# Designing a minibinder for a Halomonas LysR domain

The target is the LysR substrate-binding domain-containing protein from Halomonas sp. M4R5S39.

Target sequence: ENYDGLERHAVLGEPFVLVLPGDWGGPVDNLRWLARQLDFVRYTPQSLIGQTVERHLRLNRLELPARLHLDNTFALLRLVSAGVGWTITTPLCLYQAGFAGLGVRVVRLPTEPLRRELTLVSRRDELGGLPGQLASDSRRLLERHFRADIERELPWLVPELRLGSGRRDGLSS

Starting binder: SAYSLSSSSEEFFSALLSLVSDVVEEAKKNKKKAPLALETKTNDDDDEEEKKAAAAIMNADDDDDDEFEEIAARYGSPFLASQ

Predicted starting complex, target first:
């Protein structure tokens, strides 16, 4: 991958998760059944996260009705907390939206696992040390704040998070 | 001044994510080289999708010093001083 003229700095590996109303007392292990009980609140189809989720559902043979599309995680979580529906998102998106105060329930996605890897990419030698510094700062902030919040609110997720996939043979930097 | 951990950190990280996302979206819209991008790969991606994503980044052909200046201005001089 480094042979393609690009620099890559790993930032975060995380799983997708199922998000339900905070007072949900029903089963959490059957998305097809869940979709008949509550609306599946989706990201817009123009978003990368939305496309990722929809592809995963297709690969798992889940054809779910699409009535609600929103373009930001906070709006999705507001609808979920109000009992309108459920959604699929990531811990990073939850953190960014400030999920802890919203009255939602977060559980493992009951499909084959879906994970994403976020990498900061730049053309080699174009921006000097800026991409490495941004990635380093991002990993530090994720460690201090994101991981800490997840550890407090959703401790079962902590083993599923990978902050900075490690250095490449550190001697090459 | 005192540095608020949660406030400053959330603003910086949110700004970084938003900036990278906007740069990628704008580059795709204008078929321009992105100087900095946040790449997302998943365990559902196949080799063809990975090759396609890599080729799209490599084949961008614009020089965009203005985006570098915006990033530097947003994060302050420390990045420029480390150049």
């Amino acid at each position: 991958e480094n042979y393609d003229g690009l620099e890559r700095h790993a930032v975060l590996g995380e799983p997708f998760v199922l998000v339900l109303p905070g007072d949900w007392g029903g089963p959490v292990d059957n998305l097809r059944w869940l979709a008949r009980q509550l609306d599946f609140v989706r990201y817009t189809p123009q978003s990368l996260i939305g496309q990722t989720v929809e592809r995963h559902l297709r690969l798992n043979r889940l054809e779910l009705p699409a009535r609600l599309h929103l373009d930001n995680t906070f709006a999705l979580l507001r609808l979920v907390s109000a009992g309108v529906g459920w959604t699929i998102t990531t811990p990073l998106c939850l953190y960014q939206a400030g999920f802890a105060g919203l009255g939602v329930r977060v559980v493992r996605l009951p499909t084959e696992p879906l994970r994403r890897e976020l990498t900061l990419v730049s053309r080699r030698d174009e921006l000097g040390g800026l991409p490495g510094q941004l990635a380093s700062d991002s990993r530090r902030l994720l460690e201090r704040h994101f991981r800490a919040d997840i550890e407090r609110e959703l401790p079962w997720l902590v083993p599923e998070l990978r902050l900075g996939s490690g250095r490449r043979d550190g001697l090459s930097s | 001044s005192a540095y608020s951990l949660s406030s400053s950190s959330e603003e910086f990280f949110s700004a970084l994510l938003s900036l990278v996302s906007d740069v990628v979206e704008e580059a795709k819209k204008n078929k321009k080289k992105a100087p900095l991008a946040l790449e997302t790969k998943t365990n559902d991606d196949d080799d063809e999708e990975e090759k396609k994503a890599a080729a799209a980044i490599m084949n961008a052909d614009d020089d965009d010093d203005d985006e570098f200046e915006e990033i530097a201005a947003r994060y302050g001089s420390p990045f420029l001083a480390s150049q």

All structures and outcomes described here come from computed models of the binding interface, and none was measured.

## The binder's strand and the loop before it

The first variant changed binder lysine 33 to asparagine, in a loop, and alanine 37 to glycine, in the strand. Neither had assignable contacts, since the starting binder could not be placed reliably on the target. Once these replacements were made, the predicted interaction stayed about the same. Placement remained uncertain, and the starting sequence stayed as the working design.

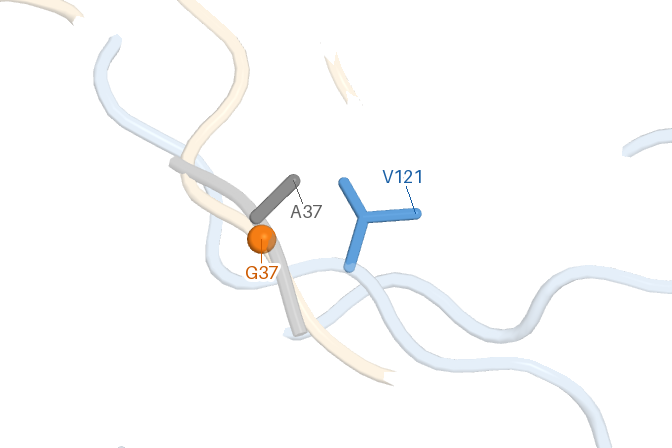
Binder alanine 37 to glycine near target Val121, with the old side chain in gray, the new one in orange and target residues in blue, as in all the close-ups. Throughout, dashed lines are the polar contacts of just the one model drawn; the text follows the consensus of the predictions, so the two can differ.

Next came proline 35 to isoleucine and glutamate 39 to valine, again without known contacts. With this pair, the binder likely ranked above the working design, and it took over that role. Val39 lay against target Val121 and formed a backbone hydrogen bond with target Thr119, while Ile35 only grazed the target's Val121 to Arg123 and Glu126. Valine favors strands and losing a proline frees the backbone, so either replacement may have helped the binder pair with the target's strand.

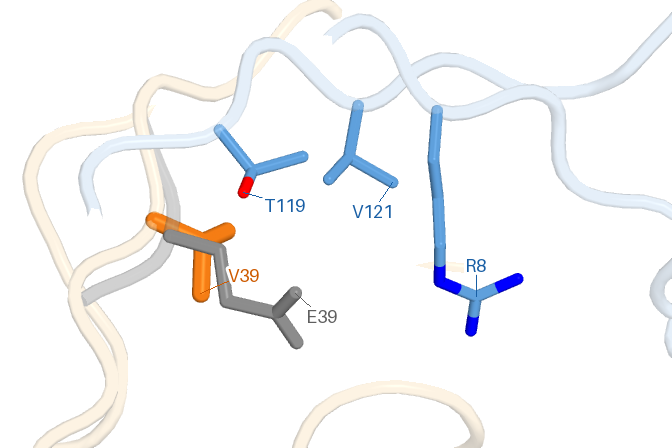
Binder glutamate 39 to valine, with target Arg8, Thr119 and Val121.

## The helices and the strand between them

The following variant changed phenylalanine 12 to leucine and threonine 40 to valine. In the binder's first helix, Phe12 had rested on target Tyr95, Leu141 and Leu142; in the strand, Thr40 had met target Leu118. Under these replacements, the computed affinity hardly moved, and neither was kept. Leu12 traded target Leu142 for His145, and Val40 turned to target Leu48 and Arg116, so gains and losses may have balanced.

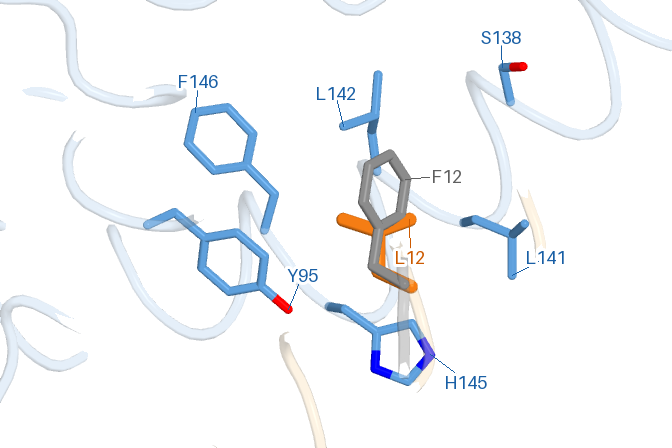
Binder phenylalanine 12 to leucine, with target Tyr95, Leu141, Leu142 and His145.

Leucine 5 to asparagine was paired with methionine 58 to isoleucine. Leu5 had no consistent partner, while Met58, in the second helix, touched target Gly5 and Leu6 and hydrogen-bonded through its backbone to target Arg123. Once both were made, the modelled interaction was essentially preserved, and the working design stood. Ile58 kept the Leu6 and Arg123 contacts, perhaps the ones that mattered, and Asn5 merely skimmed the target.

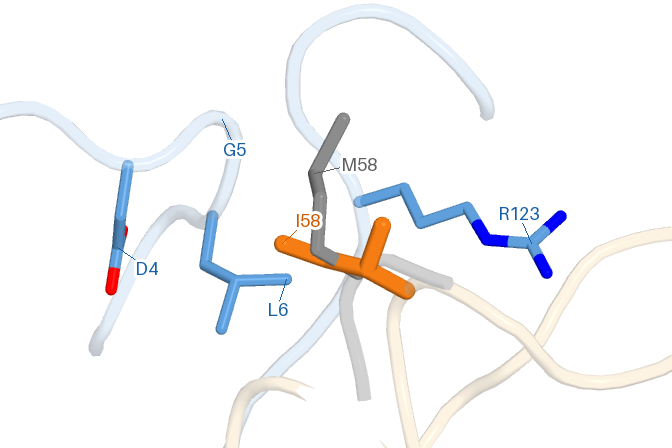
Binder methionine 58 to isoleucine, with target Gly5, Leu6 and Arg123.

Then came isoleucine 35 to tyrosine and alanine 37 to valine. Ile35 had only brushed the target, and Ala37 shared a backbone hydrogen bond with target Val121. With these, the binder likely ranked alongside the working design, which was retained. Tyr35 stayed peripheral and Val37 kept the bond, which needs no particular side chain.

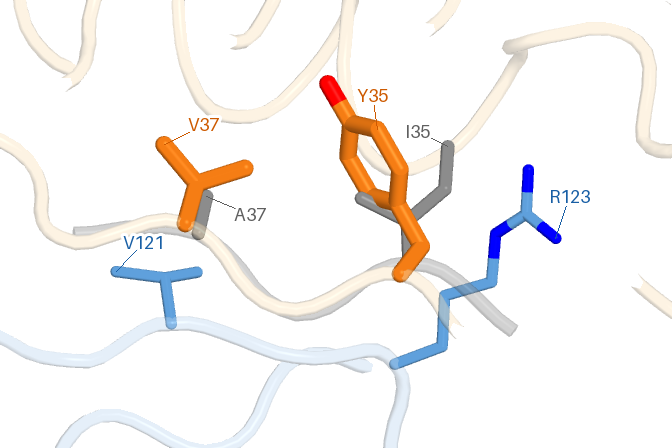
Binder isoleucine 35 to tyrosine and alanine 37 to valine, with target Val121 and Arg123.

Alanine 34 to lysine altered a binder loop residue that sat against target Leu127. Under this replacement, the predicted affinity fell, and it was discarded. The binder no longer had a reliable placement. A long, charged side chain may fit poorly beside that leucine and the nearby target Arg123.

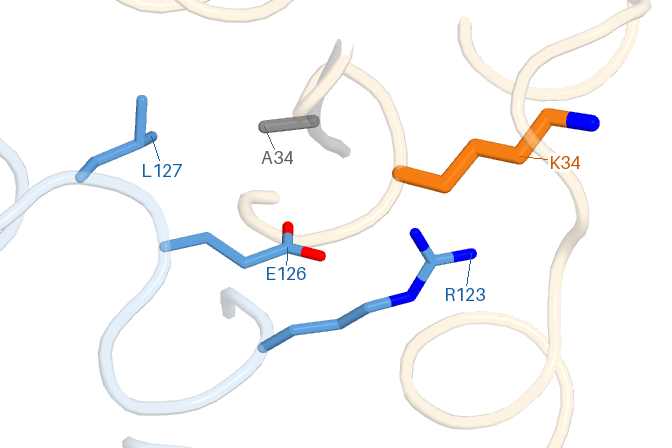
Binder alanine 34 to lysine, with the variant laid onto the earlier design's pose beside target Arg123, Glu126 and Leu127.

Phenylalanine 12 to leucine returned on its own, removing the ring that met target Tyr95, Leu141 and Leu142. Once it was made, the predicted interaction was undermined, so Phe12 stayed. The binder's position became uncertain, suggesting that leucine filled this hydrophobic site less well. Val40 may have compensated in the earlier pairing, though it was never tested alone.

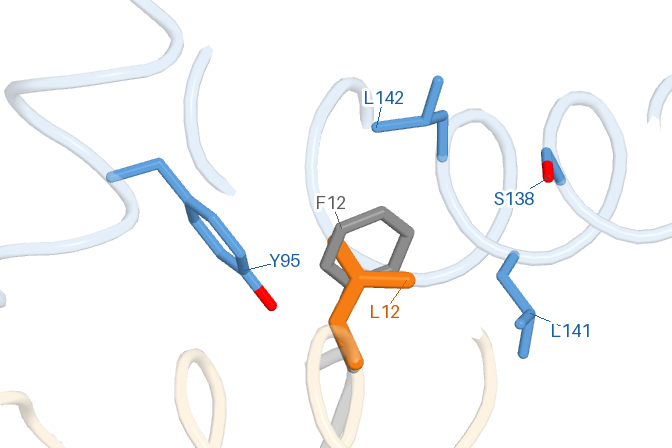
Binder phenylalanine 12 to leucine, with target Tyr95, Ser138, Leu141 and Leu142.

## The loops and flanking helices

The next variant changed leucine 36 to phenylalanine and leucine 80 to phenylalanine. Leu36, just before the strand, had touched target Leu120 and Pro131; Leu80, in the binder's tail, had no regular contact. With both rings, the binder likely ranked far above the working design and replaced it. Phe36 settled on target Ser122 and Leu134, and Phe80 reached target Gln96. Binder Leu19 also gained target Leu141, and binder Val23 gained target Leu130 and Leu134, although a salt bridge to target Arg55 was among the losses. The larger side chains may have seated the first helix more snugly, but their contributions cannot be separated.

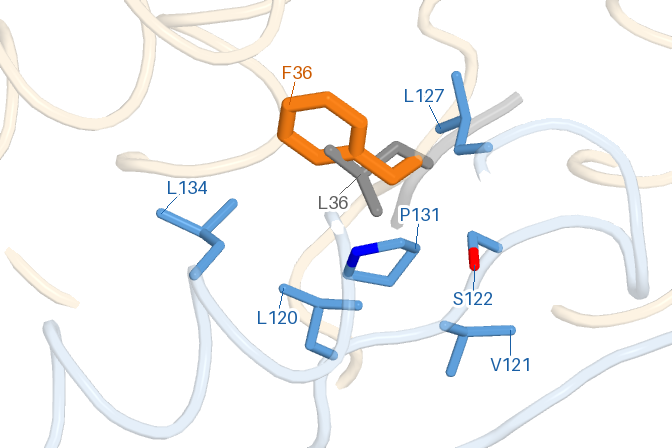
Binder leucine 36 to phenylalanine, with target Leu120, Ser122, Pro131 and Leu134.

Valine 23 to alanine came with phenylalanine 79 to isoleucine. Val23 had covered target Leu130 and Leu134, and Phe79, in the third helix, met target Leu92. Under these replacements, the expected affinity declined, and both were dropped. Ile79 still reached Leu92, but Ala23 scarcely met its leucines, and binder Tyr75 lost its packing and its hydrogen bond to target Ser138. Shrinking either side chain could have loosened the hydrophobic fit.

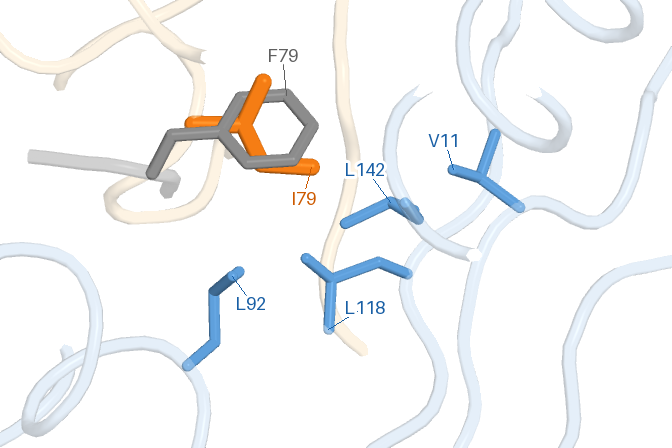
Binder phenylalanine 79 to isoleucine, with target Val11, Leu92, Leu118 and Leu142.

Lysine 51 to isoleucine changed a second-helix residue with no lasting target contact. Once it was made, the modelled interaction was greatly weakened, and Lys51 was kept. Ile51 just brushed target Arg8, while binder Leu19, Thr40 and Met58 each lost a contact. These shifts do not readily explain so large an effect; the lysine may support the binder's own fold.

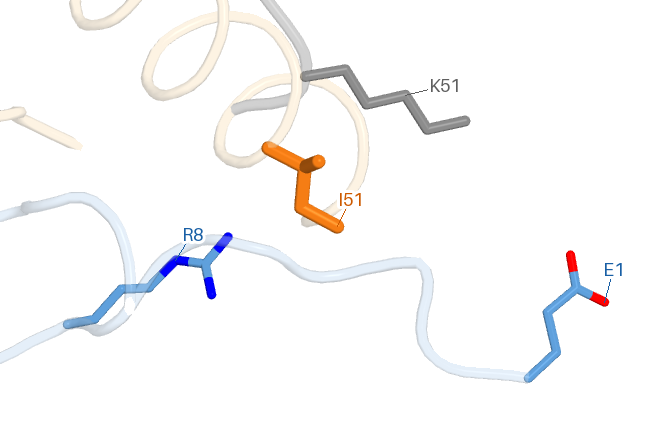
Binder lysine 51 to isoleucine, with target Glu1 and Arg8.

Phenylalanine 79 to leucine and phenylalanine 80 to tyrosine altered the rings resting on target Leu92 and Gln96, respectively. With this pair, the binder likely ranked far below the working design and was set aside. Neither new residue held a stable contact. The lost ring at 79 or the added hydroxyl at 80 may have unseated this end of the binder.

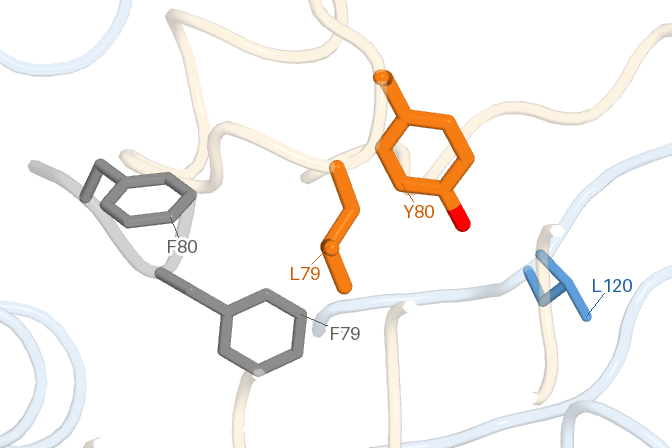
Binder phenylalanine 79 to leucine and phenylalanine 80 to tyrosine, with the old binder laid onto the new pose and target Leu120 drawn.

Another variant combined leucine 19 to phenylalanine with lysine 51 to tyrosine. Leu19 had nestled against target Leu134, Asp137 and Leu141, whereas Lys51 had no consistent partner. Under these replacements, the computed affinity dropped sharply, and neither was adopted. No dependable binding arrangement emerged. A ring at 19 might crowd the target's helix, but removing Lys51 had already proved costly and could be explanation enough.

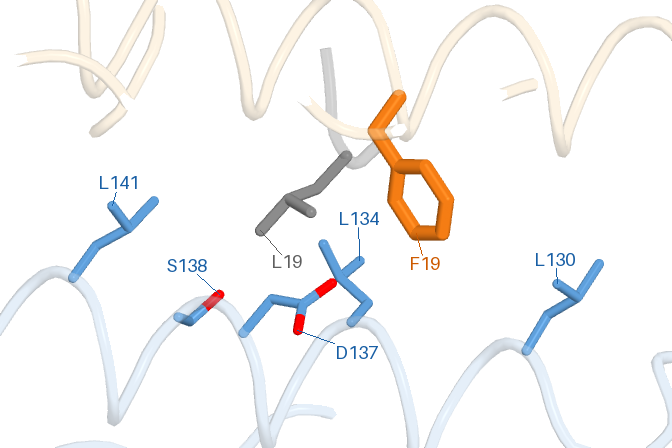
Binder leucine 19 to phenylalanine, with target Leu134, Asp137 and Leu141.

## The first helix and the strand's neighborhood

Serine 9 to alanine changed a binder residue that lay against target Tyr95 and made a backbone hydrogen bond to it. Once the hydroxyl was removed, the predicted interaction weakened, so Ser9 remained. Ala9 still touched Tyr95, but the bond disappeared, as did the contact of binder Phe80 with target Gln96 and those of binder Thr40 and Pro78 with target Arg116. The serine may help position the start of the helix and the nearby tail.

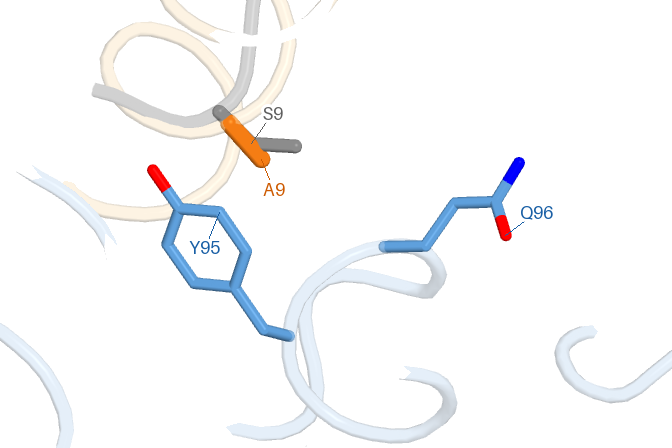
Binder serine 9 to alanine, with target Tyr95 and Gln96.

Phenylalanine 36 to histidine swapped the ring lying on target Ser122 and Leu134. With histidine, the binder likely ranked well beneath the working design, a large loss that was not carried forward. The model could no longer place it with confidence. Since both leucine and phenylalanine had packed here, the site probably needs a nonpolar side chain more than a ring as such.

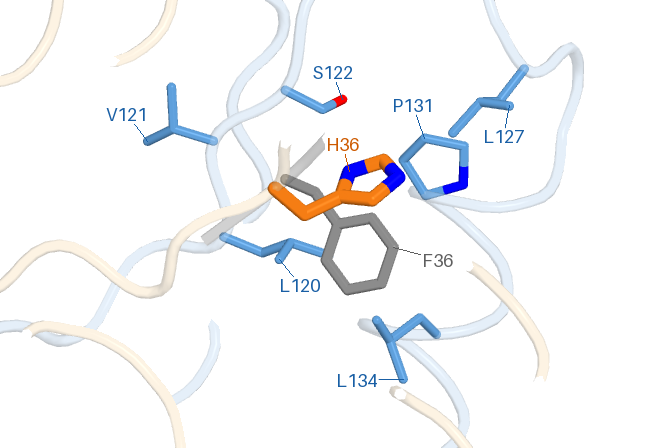
Binder phenylalanine 36 to histidine, with target Leu120, Ser122, Pro131 and Leu134.

Asparagine 30 to methionine changed a residue at the end of the first helix that had no steady partner. Under this replacement, the predicted affinity rose, and the variant became the working design. Met30 reached target Leu127 and binder Leu16 gained target Leu141, although binder Asp45 lost a salt bridge to target Arg55. The flexible, nonpolar side chain probably extended the helix's hydrophobic contact surface.

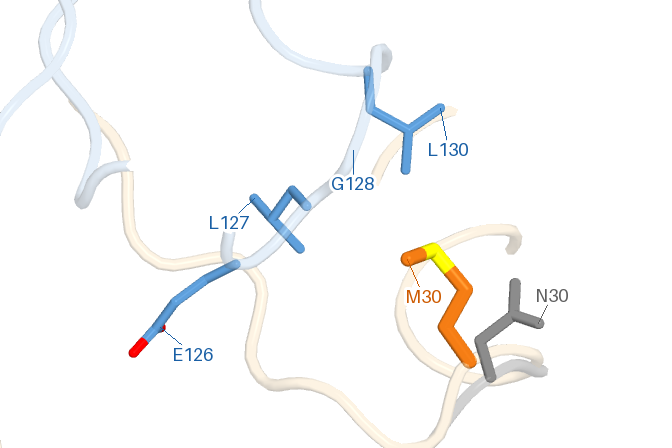
Binder asparagine 30 to methionine, with target Glu126, Leu127, Gly128 and Leu130.

Glutamate 26 to lysine was tried with leucine 38 to phenylalanine. Glu26 had leaned on target Leu130, and Leu38, in the strand, on target Val11, Leu118, Thr119 and Leu120. Once both were made, the modelled interaction was weaker, and the working design was kept. Lys26 still met Leu130, while Phe38 exchanged Thr119 for target Leu134. Binder Tyr75 lost its hold on target Leu120 and Leu134, so the new ring may have displaced it, though the charge reversal could also have contributed.

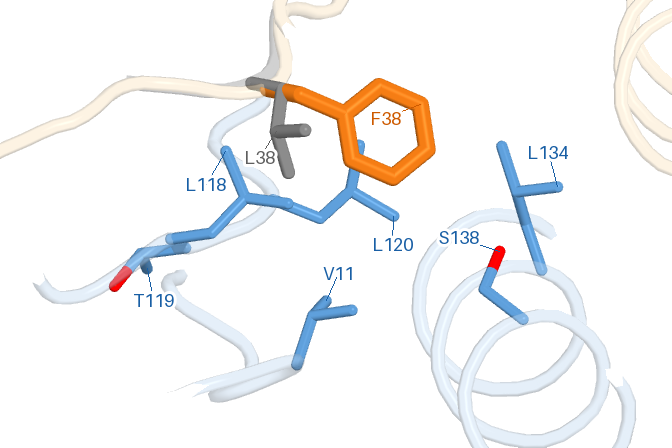
Binder leucine 38 to phenylalanine, with target Val11, Leu118, Thr119, Leu120 and Leu134.

## What this target wants from a binder

The best design overall carried Met30, Ile35, Phe36, Val39 and Phe80. It was predicted to bind far better than the start, with a confidently modelled interface.

Final binder: SAYSLSSSSEEFFSALLSLVSDVVEEAKKMKKKAIFALVTKTNDDDDEEEKKAAAAIMNADDDDDDEFEEIAARYGSPFFASQ

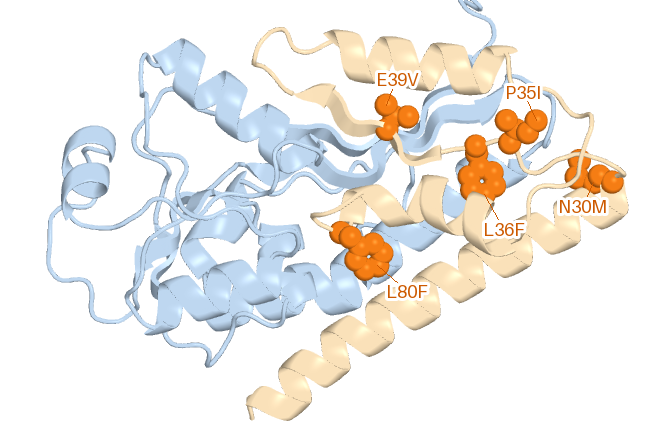
The final complex, with the target in pale blue, the binder in pale orange and side chains that differ from the start as orange spheres.

The predictions favor a binder strand that pairs with the target's, using the backbones of positions 37, 39 and 41 to meet target Val121, Thr119 and Glu117. Leucine suited position 38 and valine position 39. Beside the strand, they favor a helix with a nonpolar face: Phe12 against target Tyr95 and Leu142, Leu19 and Val23 over target Leu134, and Met30 on target Leu127. Near its start, they prefer the small, polar Ser9, which in the final model hydrogen-bonded to the backbone of target Gln96.

Aromatic residues completed the modelled interface, with Phe36 on target Leu134, Tyr75 bonded to target Ser138, Phe79 on target Leu92 and Phe80 on target Gln96. Positions 5, 35, 37 and 58 appeared more tolerant.

The predictions argue against histidine at 36, lysine at 34, alanine at 9, leucine alone at 12 and a hydrophobic replacement for Lys51, despite its lack of steady contact. More tentatively, because these replacements came in pairs, they discourage shrinking 23 or 79, enlarging 19 or 38, and adding a hydroxyl at 80.